Client: What surface of the target does this binder cover?

Consultant: The target is a high-potential iron-sulfur protein from Pseudomonadota. The binder, a 72-residue minibinder with three helices, lies across a helix near the start of the target chain, a short helix farther along, and several loops. All structures and binding effects here are computed predictions, with no experimental measurements behind them.

Client: The target sequence is: MVSRRNFVKLAAVSASVPLLGQVSLSASAAEKVPADDPAALSLKYVEVASDATRTDKGGVAGADQICGNCRFYADSDTPDWGGCVLFQNRLVAKGGWCVGWVPAT

The starting binder is: SPEEIVREFKEVTKEMKDEVKKKVKEKGKKITDDMIDEIFDITEEIVEEKAKEGNAEEGVAVGFKIIAGIVS

Computed backbone of the complex, before any changes:
């Protein structure tokens, strides 16, 4: 039986190992989170917040929750799209939502 | 077993959280300690929900990808 510590540590290393030979310091436009991204599916990310079932959280009614007022959201040079910490700073729709939403304040 | 995977994920992430906070500060990122705590809680929820669906290993992979994104 594989040790619990060995399995999870191997998974942590695999997720953290950078492809250093291909790393570039050149500026590039951040990409939009694809619909089939495993993190997007796990977080139930939608580009239109009204497509999601949103429960009240942090004193904010579900109907008022969007990426644009989420703690992890940062405005970008792309109008109506911003970087999200949960998606490695890839772009999410400002009017979108996911289950990782937390109030900016 | 899915329950063992969830428990192992929580133990590993508990052990690594302080190092993640340290690396974030060393890199000058604007991610606060409170945000890191919330992100780790979110990853635990992902793993727990995926475990209920029979996909605990996928949940772990997603969780660590999110954490790796904080420090990269």
């Amino acid at each position: 039986m594989v040790s619990r510590r060995n399995f999870v540590k191997l998974a942590a290393v695999s997720a953290s190992v950078p492809l250093l030979g291909q790393v570039s310091l050149s500026a590039s436009a951040a990409e939009k989170v694809p619909a089939d991204d495993p993190a997007a599916l796990s977080l139930k990310y939608v580009e239109v917040a009204s497509d999601a079932t949103r429960t009240d959280k942090g004193g904010v009614a579900g109907a008022d929750q969007i990426c644009g007022n989420c703690r992890f959201y940062a405005d970008s040079d792309t109008p109506d799209w911003g970087g999200c910490v949960l998606f490695q700073n890839r772009l999410v729709a400002k009017g979108g939502w996911c289950v990782g939403w937390v109030p900016a304040t | 077993s899915p329950e063992e995977i969830v428990r192992e994920f929580k133990e590993v992430t508990k052990e690594m959280k302080d190092e993640v906070k340290k690396k974030v500060k060393e890199k000058g990122k604007k991610i606060t300690d409170d945000m890191i705590d919330e992100i780790f809680d979110i990853t635990e929820e992902i793993v727990e929900e995926k475990a209920k669906e029979g996909n605990a290993e996928e949940g772990v992979a997603v969780g660590f990808k999110i954490i790796a994104g904080i420090v990269s």

Does swapping E38->M/I42->M/K50->I/I66->V in the binder improve recognition of the target?

Consultant: No, predicted recognition worsens greatly. Binder E38 forms a salt bridge with target R71, which methionine cannot replace. Binder M42 keeps target L86 and G100 but loses F72, and I50 only grazes target S42. Binder V66 still meets target L86. The losses probably add up, so the start remains the running best.

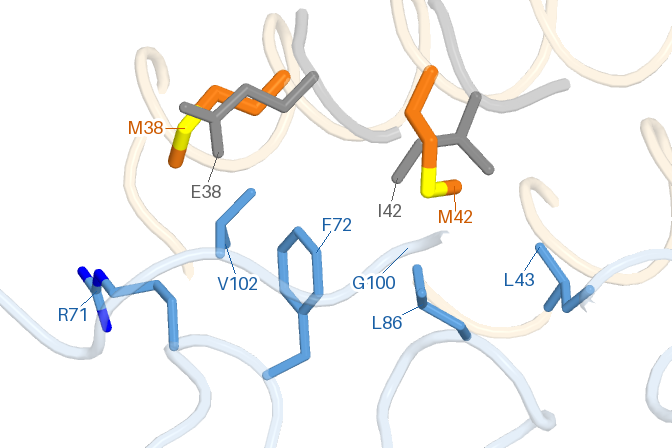
Binder swaps I42->M and E38->M near target R71, F72, L86 and G100, with old side chains gray, new ones orange and target residues blue. Here and below, any dashes link polar atoms that lie close in one sampled model; the text counts only contacts that most of the models share.

Client: With M35->E/I46->L/F64->W, does the binder become less sticky?

Consultant: No, it is predicted to be about equally sticky, so the running best stands. Binder E35 lies against target R71 and F72 as methionine does, and L46 adds target S42 to its L43 contact. Binder F64 rests on target V8, A11, A12 and A15, whereas tryptophan finds no lasting partner in the shifted pose. That patch may be dispensable, or gains elsewhere may compensate.

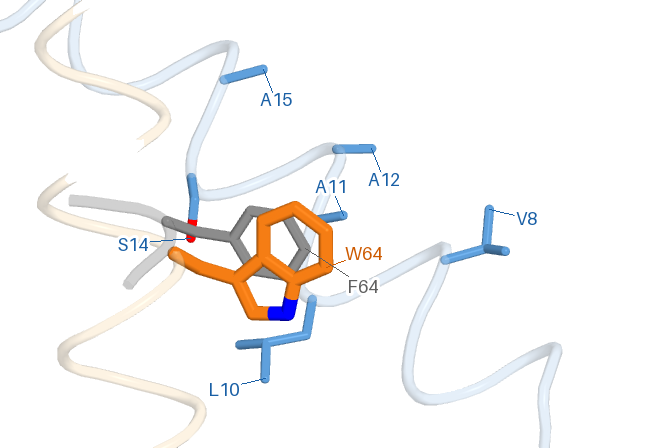
Binder swap F64->W beside target V8, A11, A12 and A15.

Client: Does the E8->Y/I42->W/F64->L variant hold on more tightly?

Consultant: Seemingly not; its predicted grip loosens sharply, and no reliable pose emerges. In the running best, binder I42 fits against target F72, L86 and G100. Tryptophan may be too bulky there, but binder positions 8 and 64, both facing the target's first helix, change too.

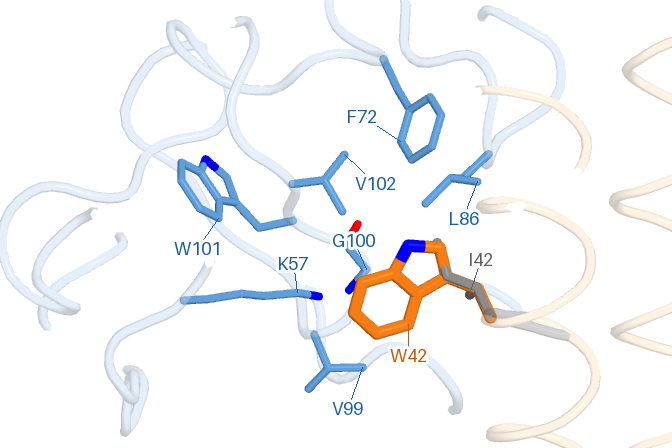
Binder swap I42->W near target F72, L86 and G100, with the variant overlaid on the earlier pose.

Client: Is I42->F/F64->V/A68->Y likely to hurt the interaction?

Consultant: No, the predicted interaction stays about the same, and the swaps are not kept. Binder F42 trades target F72 for L43 and V99 while retaining L86 and G100, suggesting that a hydrophobic ring can fit. Binder V64 loses the phenylalanine's contacts, and Y68 only brushes the target. The pose shifts, and new hydrogen bonds from binder K50 and E58 to target S42 may offset the losses.

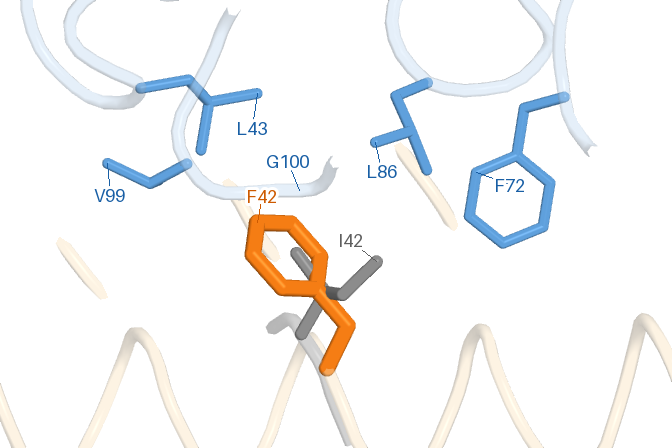
Binder swap I42->F among target L43, F72, L86, V99 and G100.

Client: Imagine a binder differing from the running best only by E4->N/E38->K/I42->N/I66->V. How would its affinity compare?

Consultant: Its predicted affinity is much lower, with no dependable pose. Binder K38 would bring a positive charge to target R71, and N42 would put a polar amide against greasy target F72 and L86. Either could be costly, though neither is separated from the other swaps.

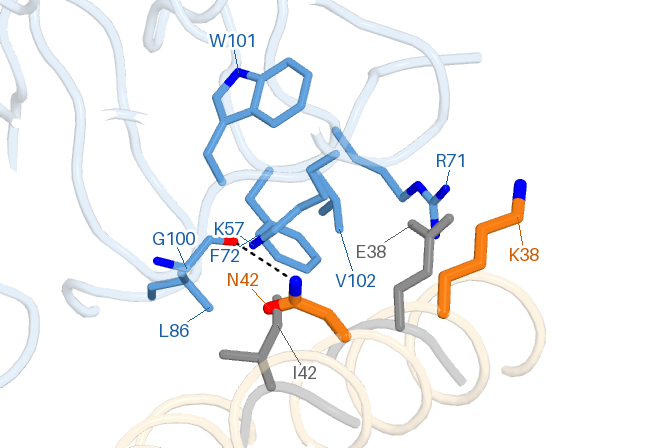
Binder swaps I42->N and E38->K near target R71, F72 and L86.

Client: Where does E8->H/E11->M/I39->R land relative to the running best?

Consultant: Far below it in the predictions, again without a trustworthy pose. Binder I39 normally sits against target F72 and L86, so burying a charged arginine there is a plausible cause. Binder E8 also touches target R4 and V8, while E11 has no regular partner.

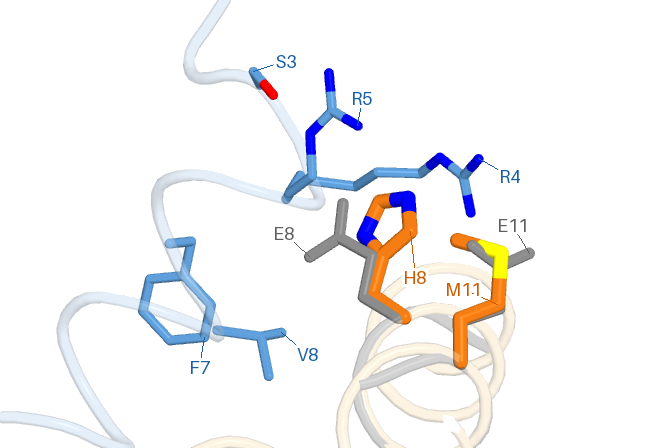
Binder swaps E8->H and E11->M near target R4, F7 and V8, with the variant overlaid on the earlier pose.

Client: Does E49->D/K50->H/K65->D confer improved recognition?

Consultant: Yes, predicted recognition improves, and this becomes the running best. Binder H50 hydrogen-bonds to target S42, where lysine simply leans against it. Binder K65 sits close to the like-charged target R90; aspartate removes that pairing and makes a backbone hydrogen bond with target Q88. Both changes could help. Binder position 49 stays out of contact, and the pose shifts.

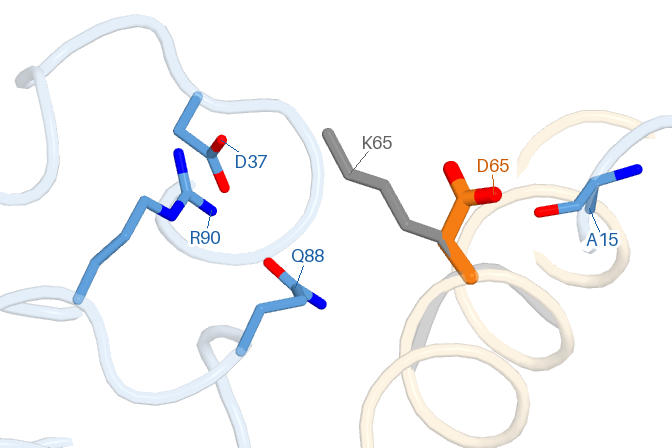
Binder swap K65->D near target Q88 and R90.

Client: From there, does V12->Y/E38->L/I70->Y make the binder less sticky?

Consultant: Yes, it is predicted to be much less sticky. Binder L38 still touches target R71 but cannot form the salt bridge, and binder I39 loses target L86 as the pose shifts. Binder Y12 and Y70 gain packing on target F7 and V85, and binder D34 pairs with target R71, yet these additions apparently do not compensate.

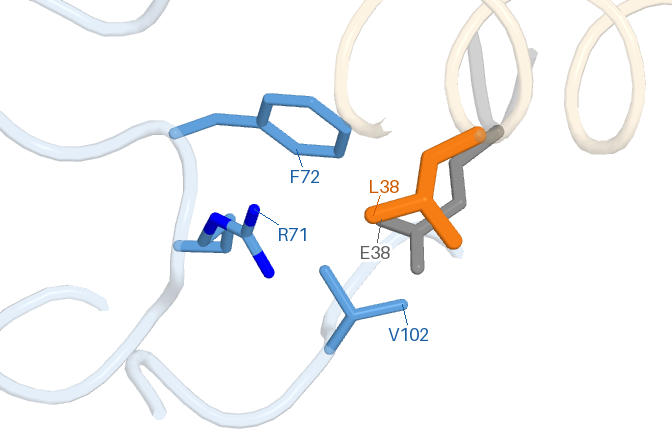
Binder swap E38->L beside target R71, F72 and V102.

Client: Does V12->I/I46->V/V62->A hold on more tightly?

Consultant: Seemingly not; the modelled grip is far looser. Binder I46 sits against target S42 and L43, and binder V62 against target P38 and A39. Their smaller replacements hardly reach that short helix, suggesting that it needs enough hydrophobic bulk opposite it. Binder position 12 goes from marginal contact to nothing steady.

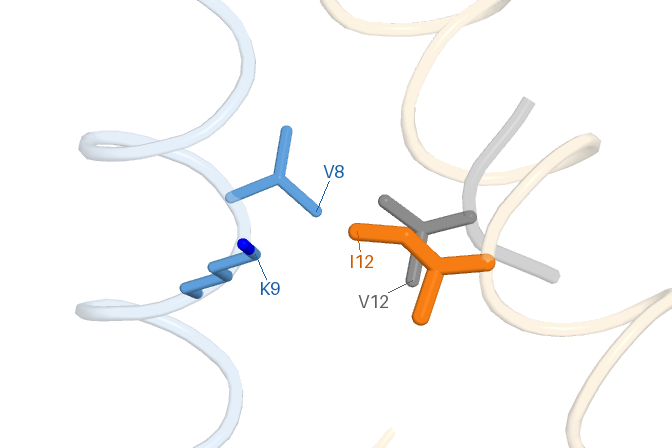
Binder swap V12->I near target V8 and K9.

Client: Would you expect E38->R/I42->E/F64->Y/I70->L to hurt the interaction?

Consultant: Yes, it likely hurts badly, and the binder is modelled in a different pose. Binder R38 leaves target R71, consistent with charge repulsion. Binder E42 retains only target F72, losing L86 and G100, perhaps because a carboxylate suits that greasy patch poorly. Binder Y64 has no stable contact, and position 70 remains peripheral.

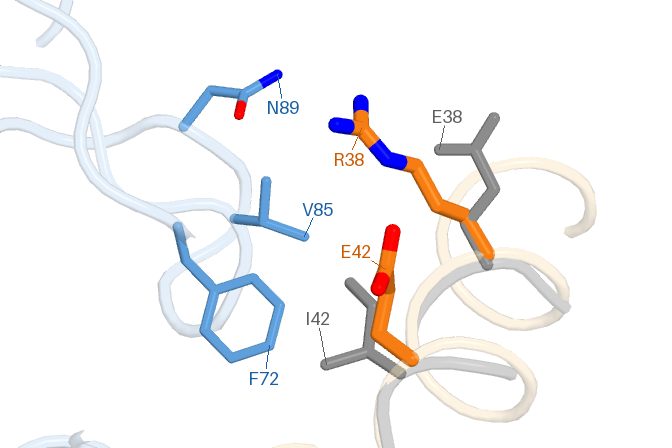
Binder swaps I42->E and E38->R with target F72, V85 and N89, the old binder overlaid on the new pose.

Client: Suppose the only differences are E38->I/I42->N/E57->A. How does affinity compare?

Consultant: Predicted affinity is far lower. Binder I38 exchanges target R71 for F72 and V102. Binder N42 hydrogen-bonds to the backbone of target G100 but gives up the isoleucine's packing, probably a poor trade. Binder position 57 contributes little contact either way.

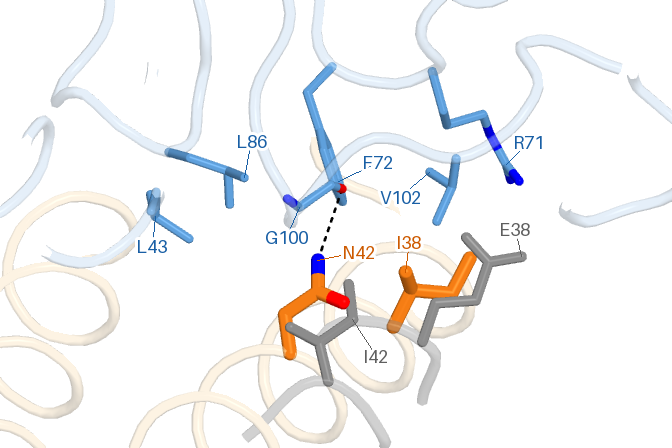
Binder swaps I42->N and E38->I near target R71, F72, G100 and V102.

Client: Where does E8->D/I42->H/I46->M/D65->K land?

Consultant: Far below the running best, by prediction, with no convincing pose. Binder H42 brings polarity to the patch around target F72 and L86, and K65 restores a positive charge that could approach target R90. The binder's contacts with target R4 and L43 may also suffer from the other two swaps, so the cause is uncertain.

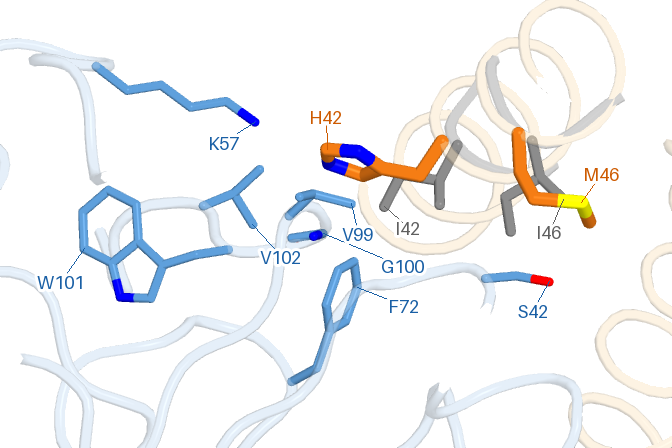
Binder swaps I42->H and I46->M near target S42, F72 and G100, with the variant overlaid on the earlier pose.

Client: Does E19->D/E38->Q/E45->S/D65->N improve recognition?

Consultant: Yes, modelled recognition improves, making this the running best. Binder Q38 keeps the packing on target R71 and replaces the salt bridge with a hydrogen bond, while binder D34 forms its own salt bridge to that arginine in the shifted pose. Engaging it twice may help. Binder N65 loses the hydrogen bond to target Q88, so neither that bond nor a negative charge there seems essential. Binder positions 19 and 45 have no steady partners.

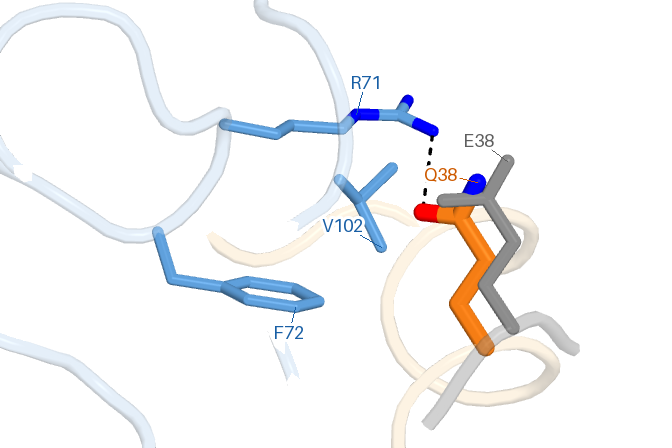
Binder swap E38->Q beside target R71, F72 and V102.

Client: With V12->M/I42->Q/H50->Y, is the binder less sticky?

Consultant: Yes, far less sticky in the predictions. Binder Q42 hydrogen-bonds to the backbone of target G100 and W101 but loses L86. Binder Y50 lacks the histidine's bond to target S42, and M12 keeps target F7 but not V8. The shifted binder also loses packing on target P38, L43 and R71, which probably outweighs the new bonds.

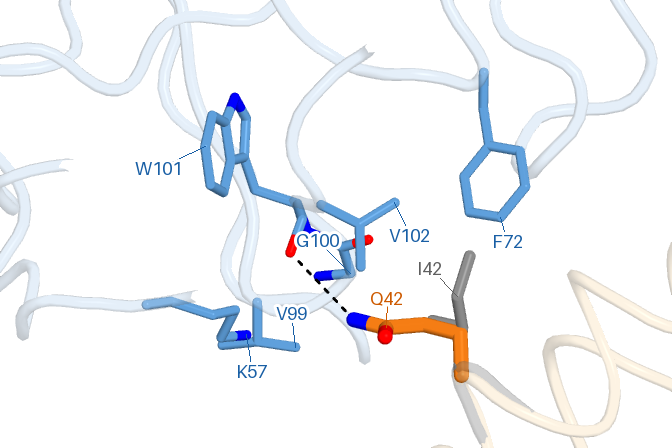
Binder swap I42->Q near target F72, G100 and W101, the old binder overlaid on the new pose.

Client: Does E8->N/F9->T/Q38->N hold on more tightly?

Consultant: Seemingly not; its predicted grip loosens. Binder N38 still hydrogen-bonds to target R71, but the shorter side chain no longer lies against it, and binder D34 loses its salt bridge. Binder positions 8 and 9 lose touch with target F7, and binder I39 with target L86. Side-chain length at 38 may matter, though it is not tested alone.

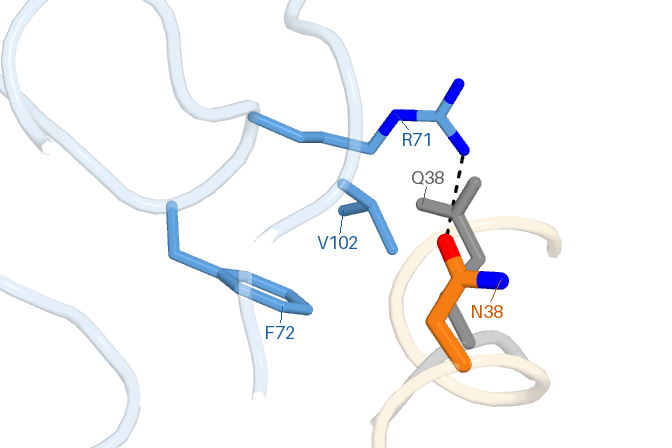
Binder swap Q38->N beside target R71, F72 and V102.

Client: Is N55->T/E58->A/V60->A likely to hurt the interaction?

Consultant: No, it is predicted to help, and it becomes the running best. None of these binder positions touches the target steadily beforehand, and afterwards only A60 brushes target L10. The pose shifts, but the contacts do not explain the gain.

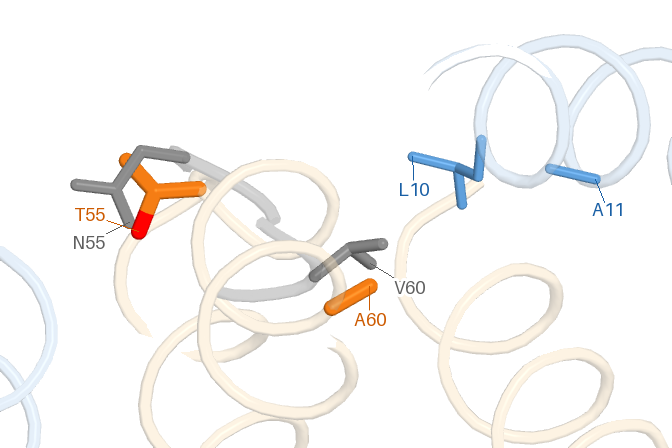
Binder swaps V60->A and N55->T, with target L10 and A11.

Client: Imagine changing only M35->Y/Q38->V/I66->Y. How would affinity compare?

Consultant: Computed affinity is much lower, and no credible pose appears. Binder V38 cannot hydrogen-bond to target R71 through its side chain. The tyrosines may also crowd the places where binder M35 meets target R71 and F72, and binder I66 meets target L86.

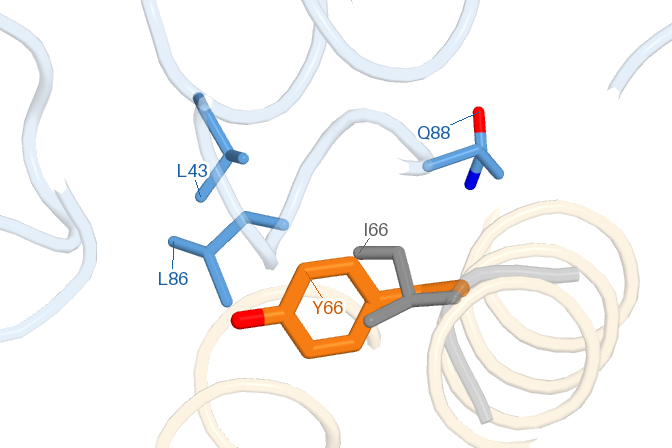
Binder swap I66->Y near target L43, L86 and Q88, with the variant overlaid on the earlier pose.

Client: Which design comes out best overall?

Consultant: The one carrying E19->D/E38->Q/E45->S/E49->D/K50->H/N55->T/E58->A/V60->A/K65->N relative to the start. It is predicted to bind far better, with a confidently modelled interface. Its sequence is: SPEEIVREFKEVTKEMKDDVKKKVKEKGKKITDDMIDQIFDITESIVEDHAKEGTAEAGAAVGFNIIAGIVS

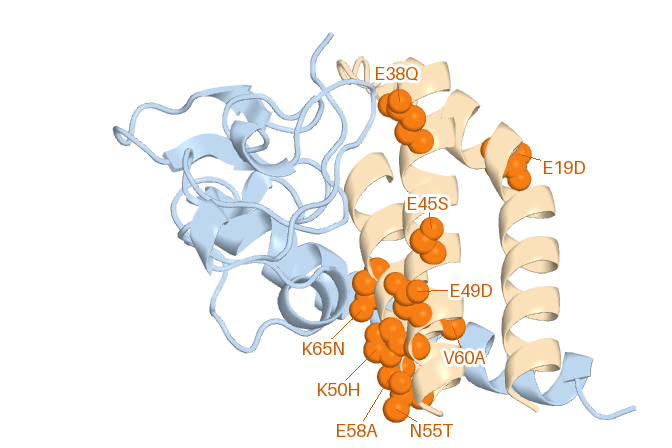
The final complex, with the target pale blue, the binder pale orange and side chains that differ from the start as orange spheres.

Client: What does this target want from a binder?

Consultant: The swaps come in groups, so individual preferences are inferences. The predictions favor a hydrophobic center: binder M35, I39, I42 and I66 covering target F72, L86 and G100, with binder I46 and V62 against the short helix bearing target P38, A39 and L43. Binder E8, F9, V12 and F64 gather around target F7, although position 64 seems more forgiving.

Around that center, they favor polar partners: binder Q38 and D34 for target R71, binder H50 for target S42, and asparagine or aspartate rather than lysine at binder 65.

They disfavor shrinking binder 46 and 62 together, charging binder 39, and putting a positive or hydrophobic side chain at binder 38. At binder 42, only the phenylalanine variant matches isoleucine; variants with methionine, tryptophan or a polar residue all fare far worse in the predictions, even when they gain hydrogen bonds.